# A nanobody against the helix and strand face of a DUF1659 protein

A surface that mixes greasy side chains with exposed backbone poses a double problem: a binder must cover the hydrocarbon without leaving polar groups buried and unpaired. This site on a DUF1659 domain-containing protein from Bacillaceae is such a surface, with a helix bearing isoleucine, tyrosine and leucine beside a β-strand, and charges around the rim.

Target sequence: MAQGMLKDTQMRLVFETGLNEKGEPVYKGKSFNNVKKDATIDQIYQAALAISGLCSYPLNAVERNDSLDVIA

Starting nanobody: QVQLVESGGGVVQPGRSLRLSCAASGFIDSLLYDGWYRQAPGKQRELVARIRSRGGTPNYADSVKGRFTISRDNSKNTMYLQMNSLKPEDTAVYYCAAFVRIRDYYMRMHWGQGTQVTVSS

Numbering runs sequentially along each chain and follows no antibody scheme. All structures and outcomes here are computed, and none has been checked by experiment.

In the starting model, the binder's CDR3 pairs backbone to backbone with target Asn60, Val62 and Arg64, while CDR1 and CDR3 side chains lean on the helix. Each round makes a substitution in the parent, the best design so far, which is replaced only when a variant comes out ahead.

## CDR3 between strand and helix

Round 1 is Met107→Ala. The methionine lies against target Ile41, Tyr45 and Val62, with its backbone hydrogen-bonded to that of Val62. The variant comes out behind in the prediction. No reliable pose emerges, but a methyl group is probably too small to fill the hydrophobic space between helix and strand.

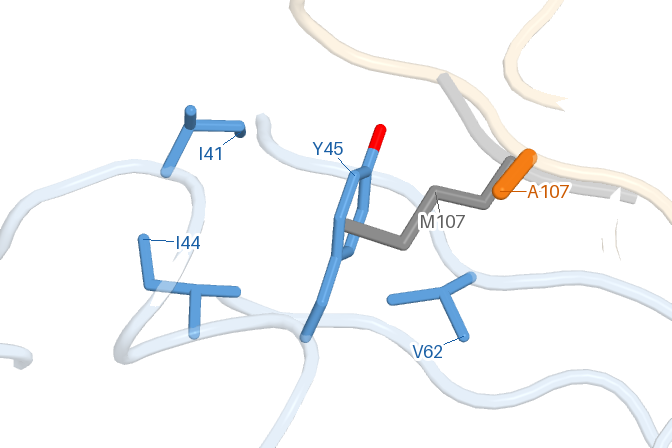
Met107→Ala, with the old side chain gray, the new one orange, and target Ile41, Ile44, Tyr45 and Val62 blue. Dashes in these pictures mark polar contacts in a single prediction; only those that persist from model to model count as bonds in the text.

Tyr105→Leu, in round 2, changes a residue that rests on target Arg64 and pairs with its backbone. Leucine falls behind the parent, and its placement is uncertain. A branched aliphatic group may be a poor neighbour for arginine at this polar end of the strand.

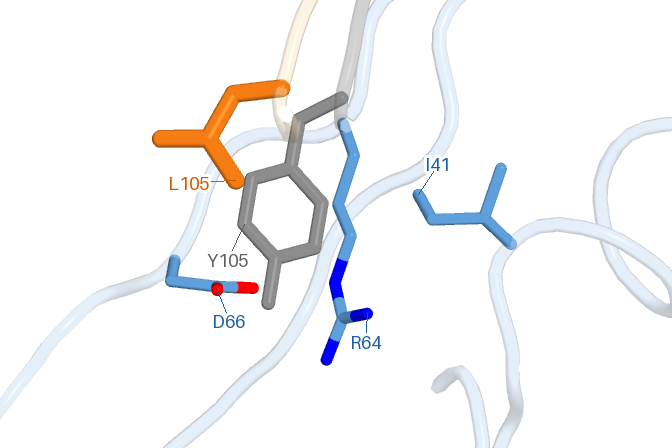
Tyr105→Leu beside target Ile41, Arg64 and Asp66.

Round 3 tries Met107→Trp, where methionine meets target Ile41, Tyr45 and Val62. The prediction puts it about level with the parent. The indole keeps those contacts and reaches target Ile44, and the backbone bond survives; binder Asp104 and Tyr105 also touch the helix. The space seems to accept a larger hydrophobe without rewarding it, and methionine stays.

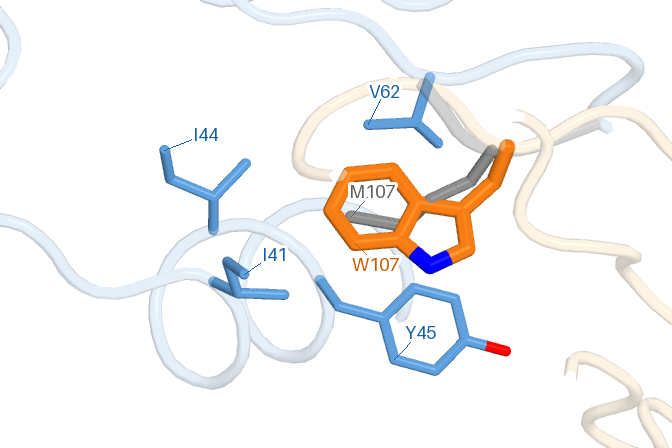
Met107→Trp among target Ile41, Ile44, Tyr45 and Val62.

In round 4, Arg101→Lys alters a side chain lying against target Ile41. This one ranks behind, with no dependable model of the complex. Since the charge is conserved, arginine's reach or its flat guanidinium group is probably what counts.

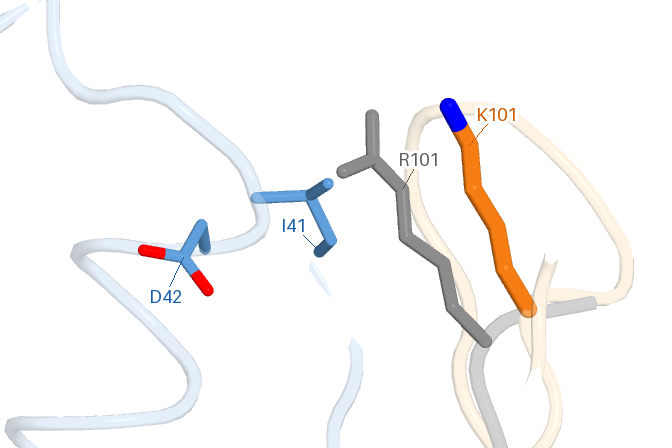
Arg101→Lys near target Ile41 and Asp42.

## Around target Tyr45 and the neighbouring strand

Round 5 moves to CDR1 with Leu32→Asn, at a leucine that sits against target Tyr45. The parent stays ahead. The variant cannot be placed with confidence, though a polar amide would plausibly cover an aromatic ring less well than leucine does.

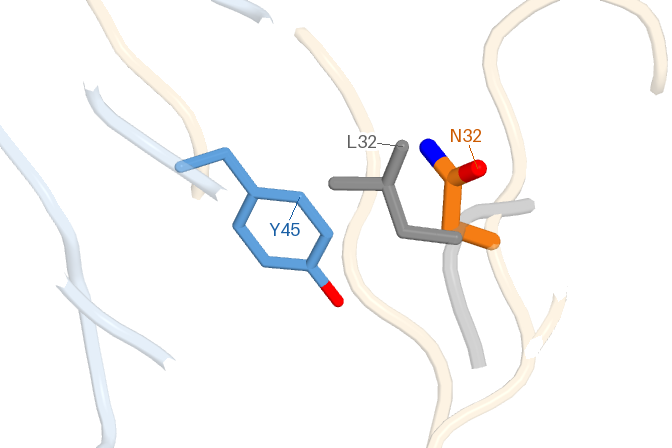
Leu32→Asn next to target Tyr45.

Leu32→Trp, in round 6, enlarges the same neighbour of target Tyr45. It comes out behind, also without a trustworthy pose. Taken with asparagine, this suggests that the position needs a nonpolar side chain of moderate size.

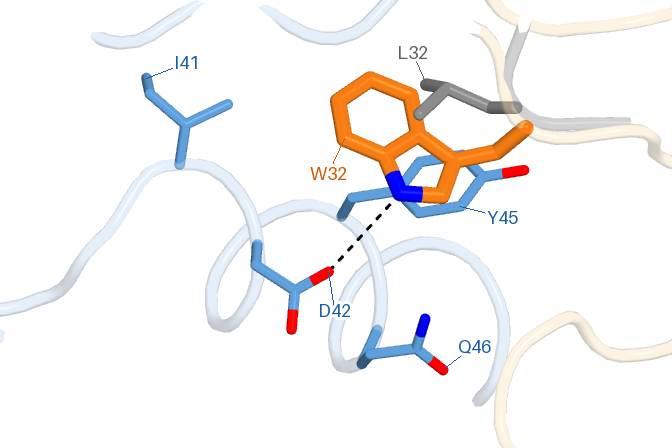
Leu32→Trp with target Ile41, Asp42, Tyr45 and Gln46.

Round 7 is Tyr105→Arg, replacing the ring that lies on target Arg64. The prediction favors the parent and leaves the new geometry unresolved. Repulsion between neighbouring arginines is a reasonable guess at the cause.

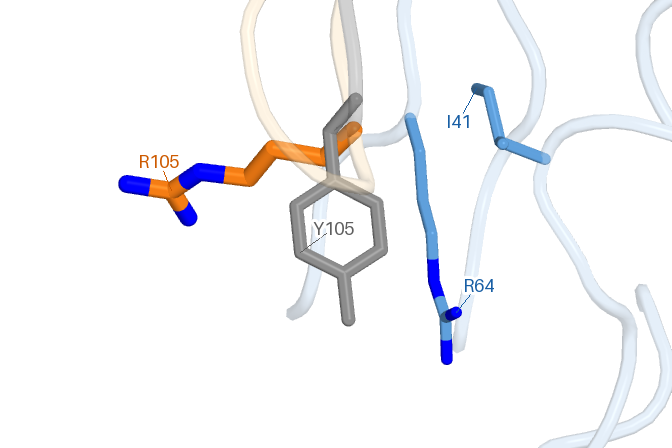
Tyr105→Arg beside target Ile41 and Arg64.

In round 8, Phe99→Tyr adds a hydroxyl to a CDR3 ring that contacts target Tyr45 and Leu59. The variant trails the parent. There is no firm pose to inspect, but the hydroxyl may be crowded, or buried without a hydrogen-bond partner to repay the water it loses.

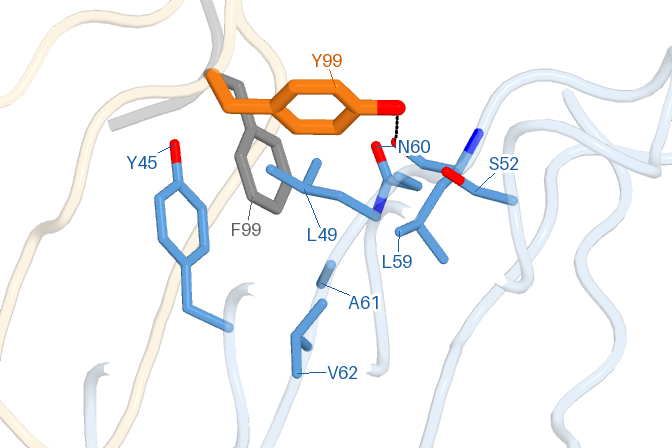
Phe99→Tyr amid target residues including Tyr45, Leu49, Leu59 and Val62.

## The hydrophobic centre and its margins

Round 9, Arg103→Ser, concerns a CDR3 residue with no lasting contact to the target. Serine comes out ahead in the prediction and is carried forward. It makes no steady contact either, but binder Phe99 now reaches target Asn60 and Ala61, while binder Met107 loses its packing against target Val62. The effect looks indirect, perhaps a change in how the loop settles.

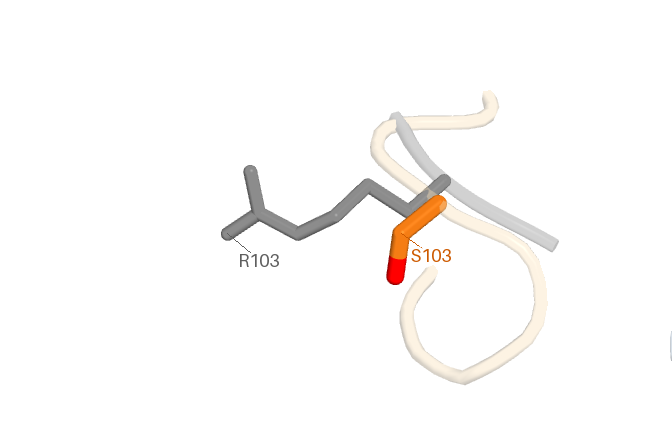
Arg103→Ser, with no target residue near enough to draw.

Tyr33→Ser, in round 10, removes a CDR1 ring that only grazes target Tyr45 in this parent. The ranking hardly moves, and tyrosine is kept. Serine grazes the same residue, while CDR3 gains contacts with target Ala61 and Val62 and binder Phe99 leaves target Asn60. The ring appears dispensable in this background.

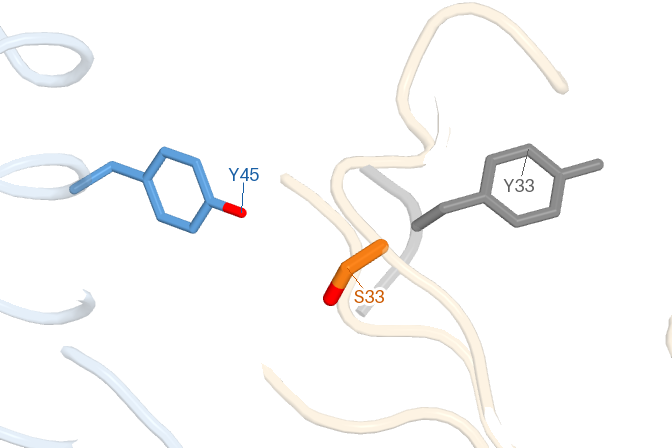
Tyr33→Ser near target Tyr45.

Round 11 makes Asp104→Met, at a residue in glancing contact with target Ile41 and Arg64. It finishes behind. Methionine engages them no more closely, and binder Phe99 loses target Ala61. The contacts explain little here; aspartate may simply suit the loop better.

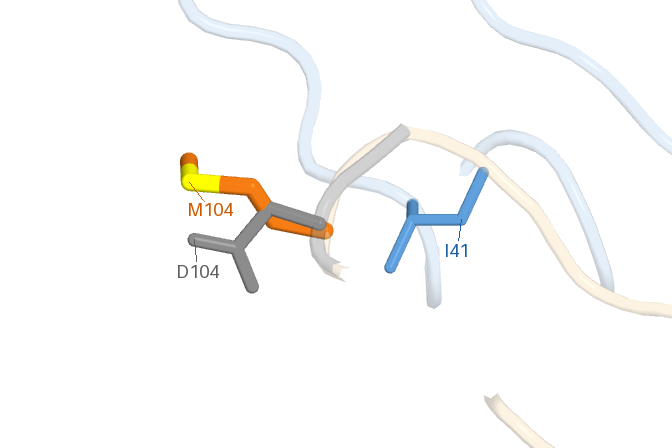
Asp104→Met near target Ile41.

In round 12, Phe99→Val shrinks a side chain that now spans target Tyr45, Leu59, Asn60 and Ala61. The result is roughly a tie, so phenylalanine remains. Valine touches target Leu49 instead, and binder Leu32 and Met107 lose contacts with the helix. Meanwhile binder Arg50 and Arg52 hydrogen-bond to the backbone of target Gly53 and Leu49, respectively, which may compensate for the missing ring.

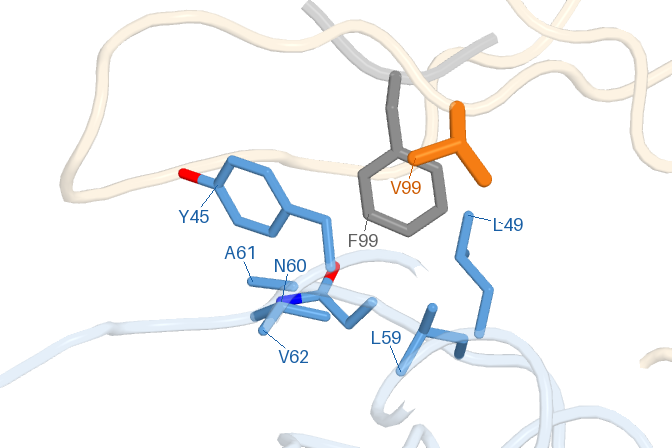
Phe99→Val with target Tyr45, Leu49 and Leu59 through Val62.

## Charged residues around the helix

Round 13 is Arg54→Lys, at a CDR2 position with no persistent target contact. It neither gains nor loses appreciably and is not kept. Lysine also finds no partner, although binder Gln44 picks up target Gly18. A conservative exchange at an unengaged position presumably has little to disturb.

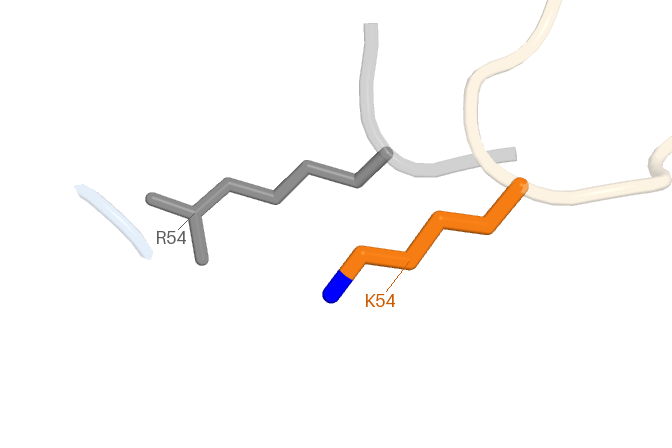
Arg54→Lys, with the old binder overlaid on the new pose and no target residue close enough to show.

Arg101→Val, in round 14, replaces an arginine that touches target Ile41 and, in this parent, forms a salt bridge with target Asp42. Valine comes out behind. It holds neither contact, and binder Phe99 slips off target Asn60 and Ala61. Together with the lysine result, this points to a need for arginine's particular length and headgroup.

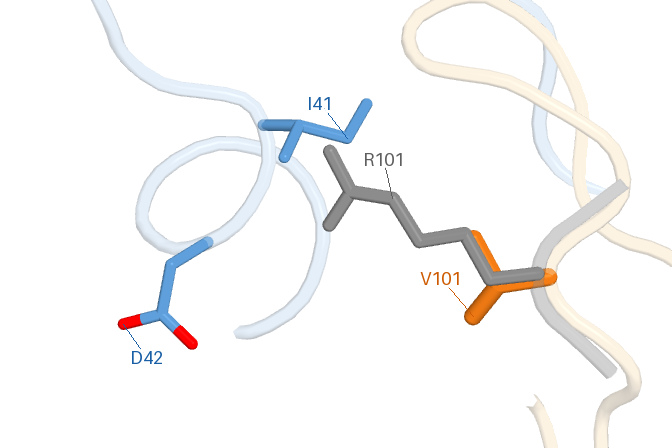
Arg101→Val beside target Ile41 and Asp42.

Round 15 tests Arg50→Gly in CDR2, where the arginine only brushes target Leu49, Ser52 and Gly53. The prediction places it behind the parent. Glycine makes no steady contact, even though binder Phe99 and Met107 gain target Val62. The light touch may matter more than it appears to, or glycine may loosen the binder's backbone.

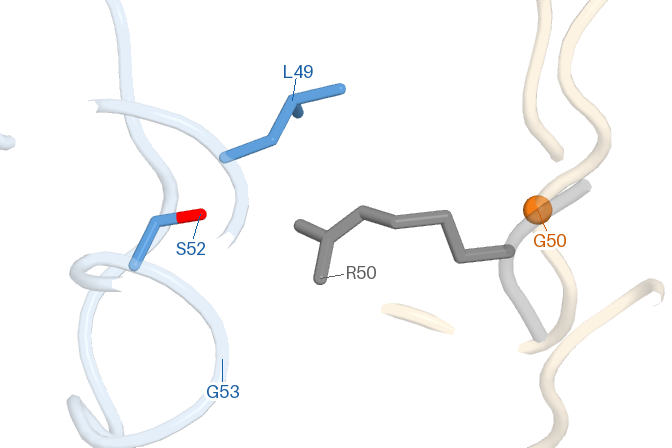
Arg50→Gly opposite target Leu49, Ser52 and Gly53.

In round 16, Asp34→Thr changes a CDR1 carboxylate at the fringe of target Leu49. The variant moves ahead and becomes the parent, retaining Ser103. Threonine has no steady target contact, but binder Tyr33 now settles on target Tyr45 and Leu49, and binder Phe99 trades target Asn60 for Val62. Removing a charge beside a hydrophobic patch may let its neighbours close in.

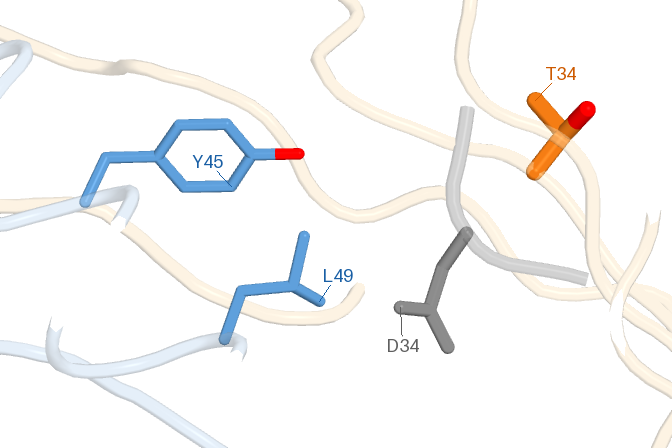
Asp34→Thr near target Tyr45 and Leu49.

## The ends of the strand and the helix face

Round 17 is Tyr105→Ser. Here the tyrosine lies against target Arg64 and Asp66 and pairs with the Arg64 backbone. Serine comes out about even and is not adopted. The backbone bond persists without the side-chain packing; elsewhere, the backbone of binder Leu32 gains a hydrogen bond to target Tyr45, and binder Arg101 loses its salt bridge. Leucine and arginine may therefore have suffered more from what they introduced than from losing the ring, although they were tried in an earlier parent.

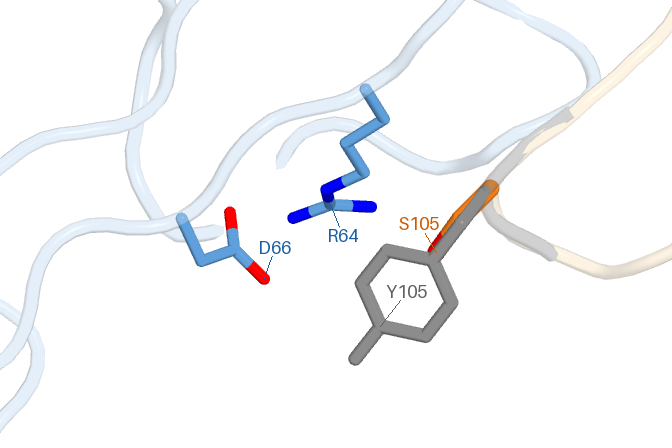
Tyr105→Ser beside target Arg64 and Asp66.

Arg52→Glu, in round 18, reverses the charge of a CDR2 residue resting on target Leu49. It comes out ahead in the prediction and joins Thr34 and Ser103 in the parent. Glutamate keeps that contact and hydrogen-bonds to target Tyr45. The backbone of binder Leu32 also bonds to that tyrosine, and binder Arg50 to the backbone of target Leu49. A carboxylate is a good acceptor for a phenolic hydroxyl, and it may also ease repulsion among the CDR2 arginines.

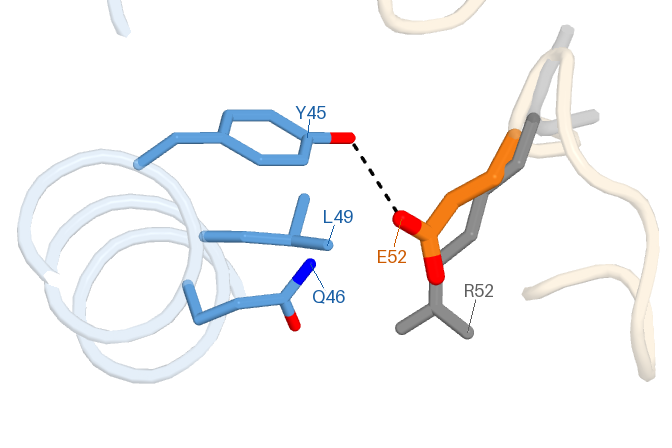
Arg52→Glu with target Tyr45, Gln46 and Leu49.

Round 19 makes Met109→Trp, where methionine lies against target Asn60 and shares a backbone hydrogen bond with it. The variant falls far behind, and no credible pose is found. The rigid indole probably cannot fit where flexible methionine does, and may disrupt the strand pairing.

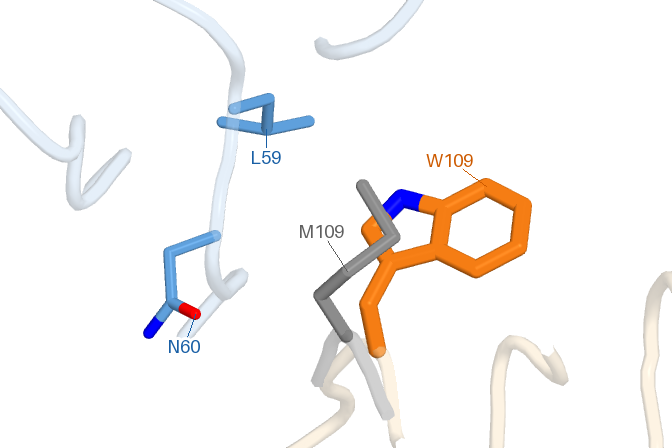
Met109→Trp next to target Leu59 and Asn60.

## The whole interface

The best design of the series is Asp34→Thr/Arg52→Glu/Arg103→Ser, which ranks far ahead of the start and has a confidently predicted interface.

Its sequence: QVQLVESGGGVVQPGRSLRLSCAASGFIDSLLYTGWYRQAPGKQRELVARIESRGGTPNYADSVKGRFTISRDNSKNTMYLQMNSLKPEDTAVYYCAAFVRISDYYMRMHWGQGTQVTVSS

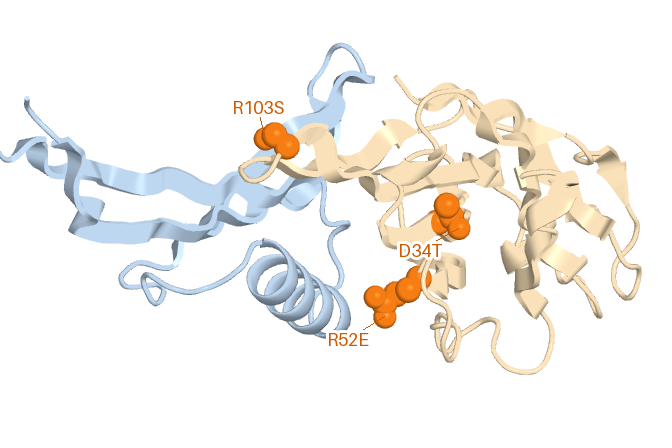
The final complex, with the target pale blue, the binder pale orange and side chains that differ from the start as orange spheres.

The predictions favor a binder that pairs with the target's strand while covering its helix. Binder residues 105, 107 and 109 make the backbone bonds to target Arg64, Val62 and Asn60. Position 107 wants a sizeable hydrophobe, with methionine or tryptophan preferred to alanine, whereas 109 strongly prefers methionine to tryptophan. Position 105 accepts tyrosine or serine, but leucine and arginine are best avoided.

Over the helix, the favored binder residues are leucine at 32, arginine at 50 and 101, and a nonpolar side chain at 99, where phenylalanine or valine serves and tyrosine does not. Glutamate at 52 supplies a hydrogen-bond partner for target Tyr45. At the rim, the model shows salt bridges from binder Arg54 to target Asp42 and from binder Arg45 to target Glu16, though no round isolates their worth.

Finally, the predictions favor small, neutral polar residues at binder positions 34 and 103 over the charged ones they replace. Neither holds the target directly, and both seem to act by letting the hydrophobic side chains around them seat better.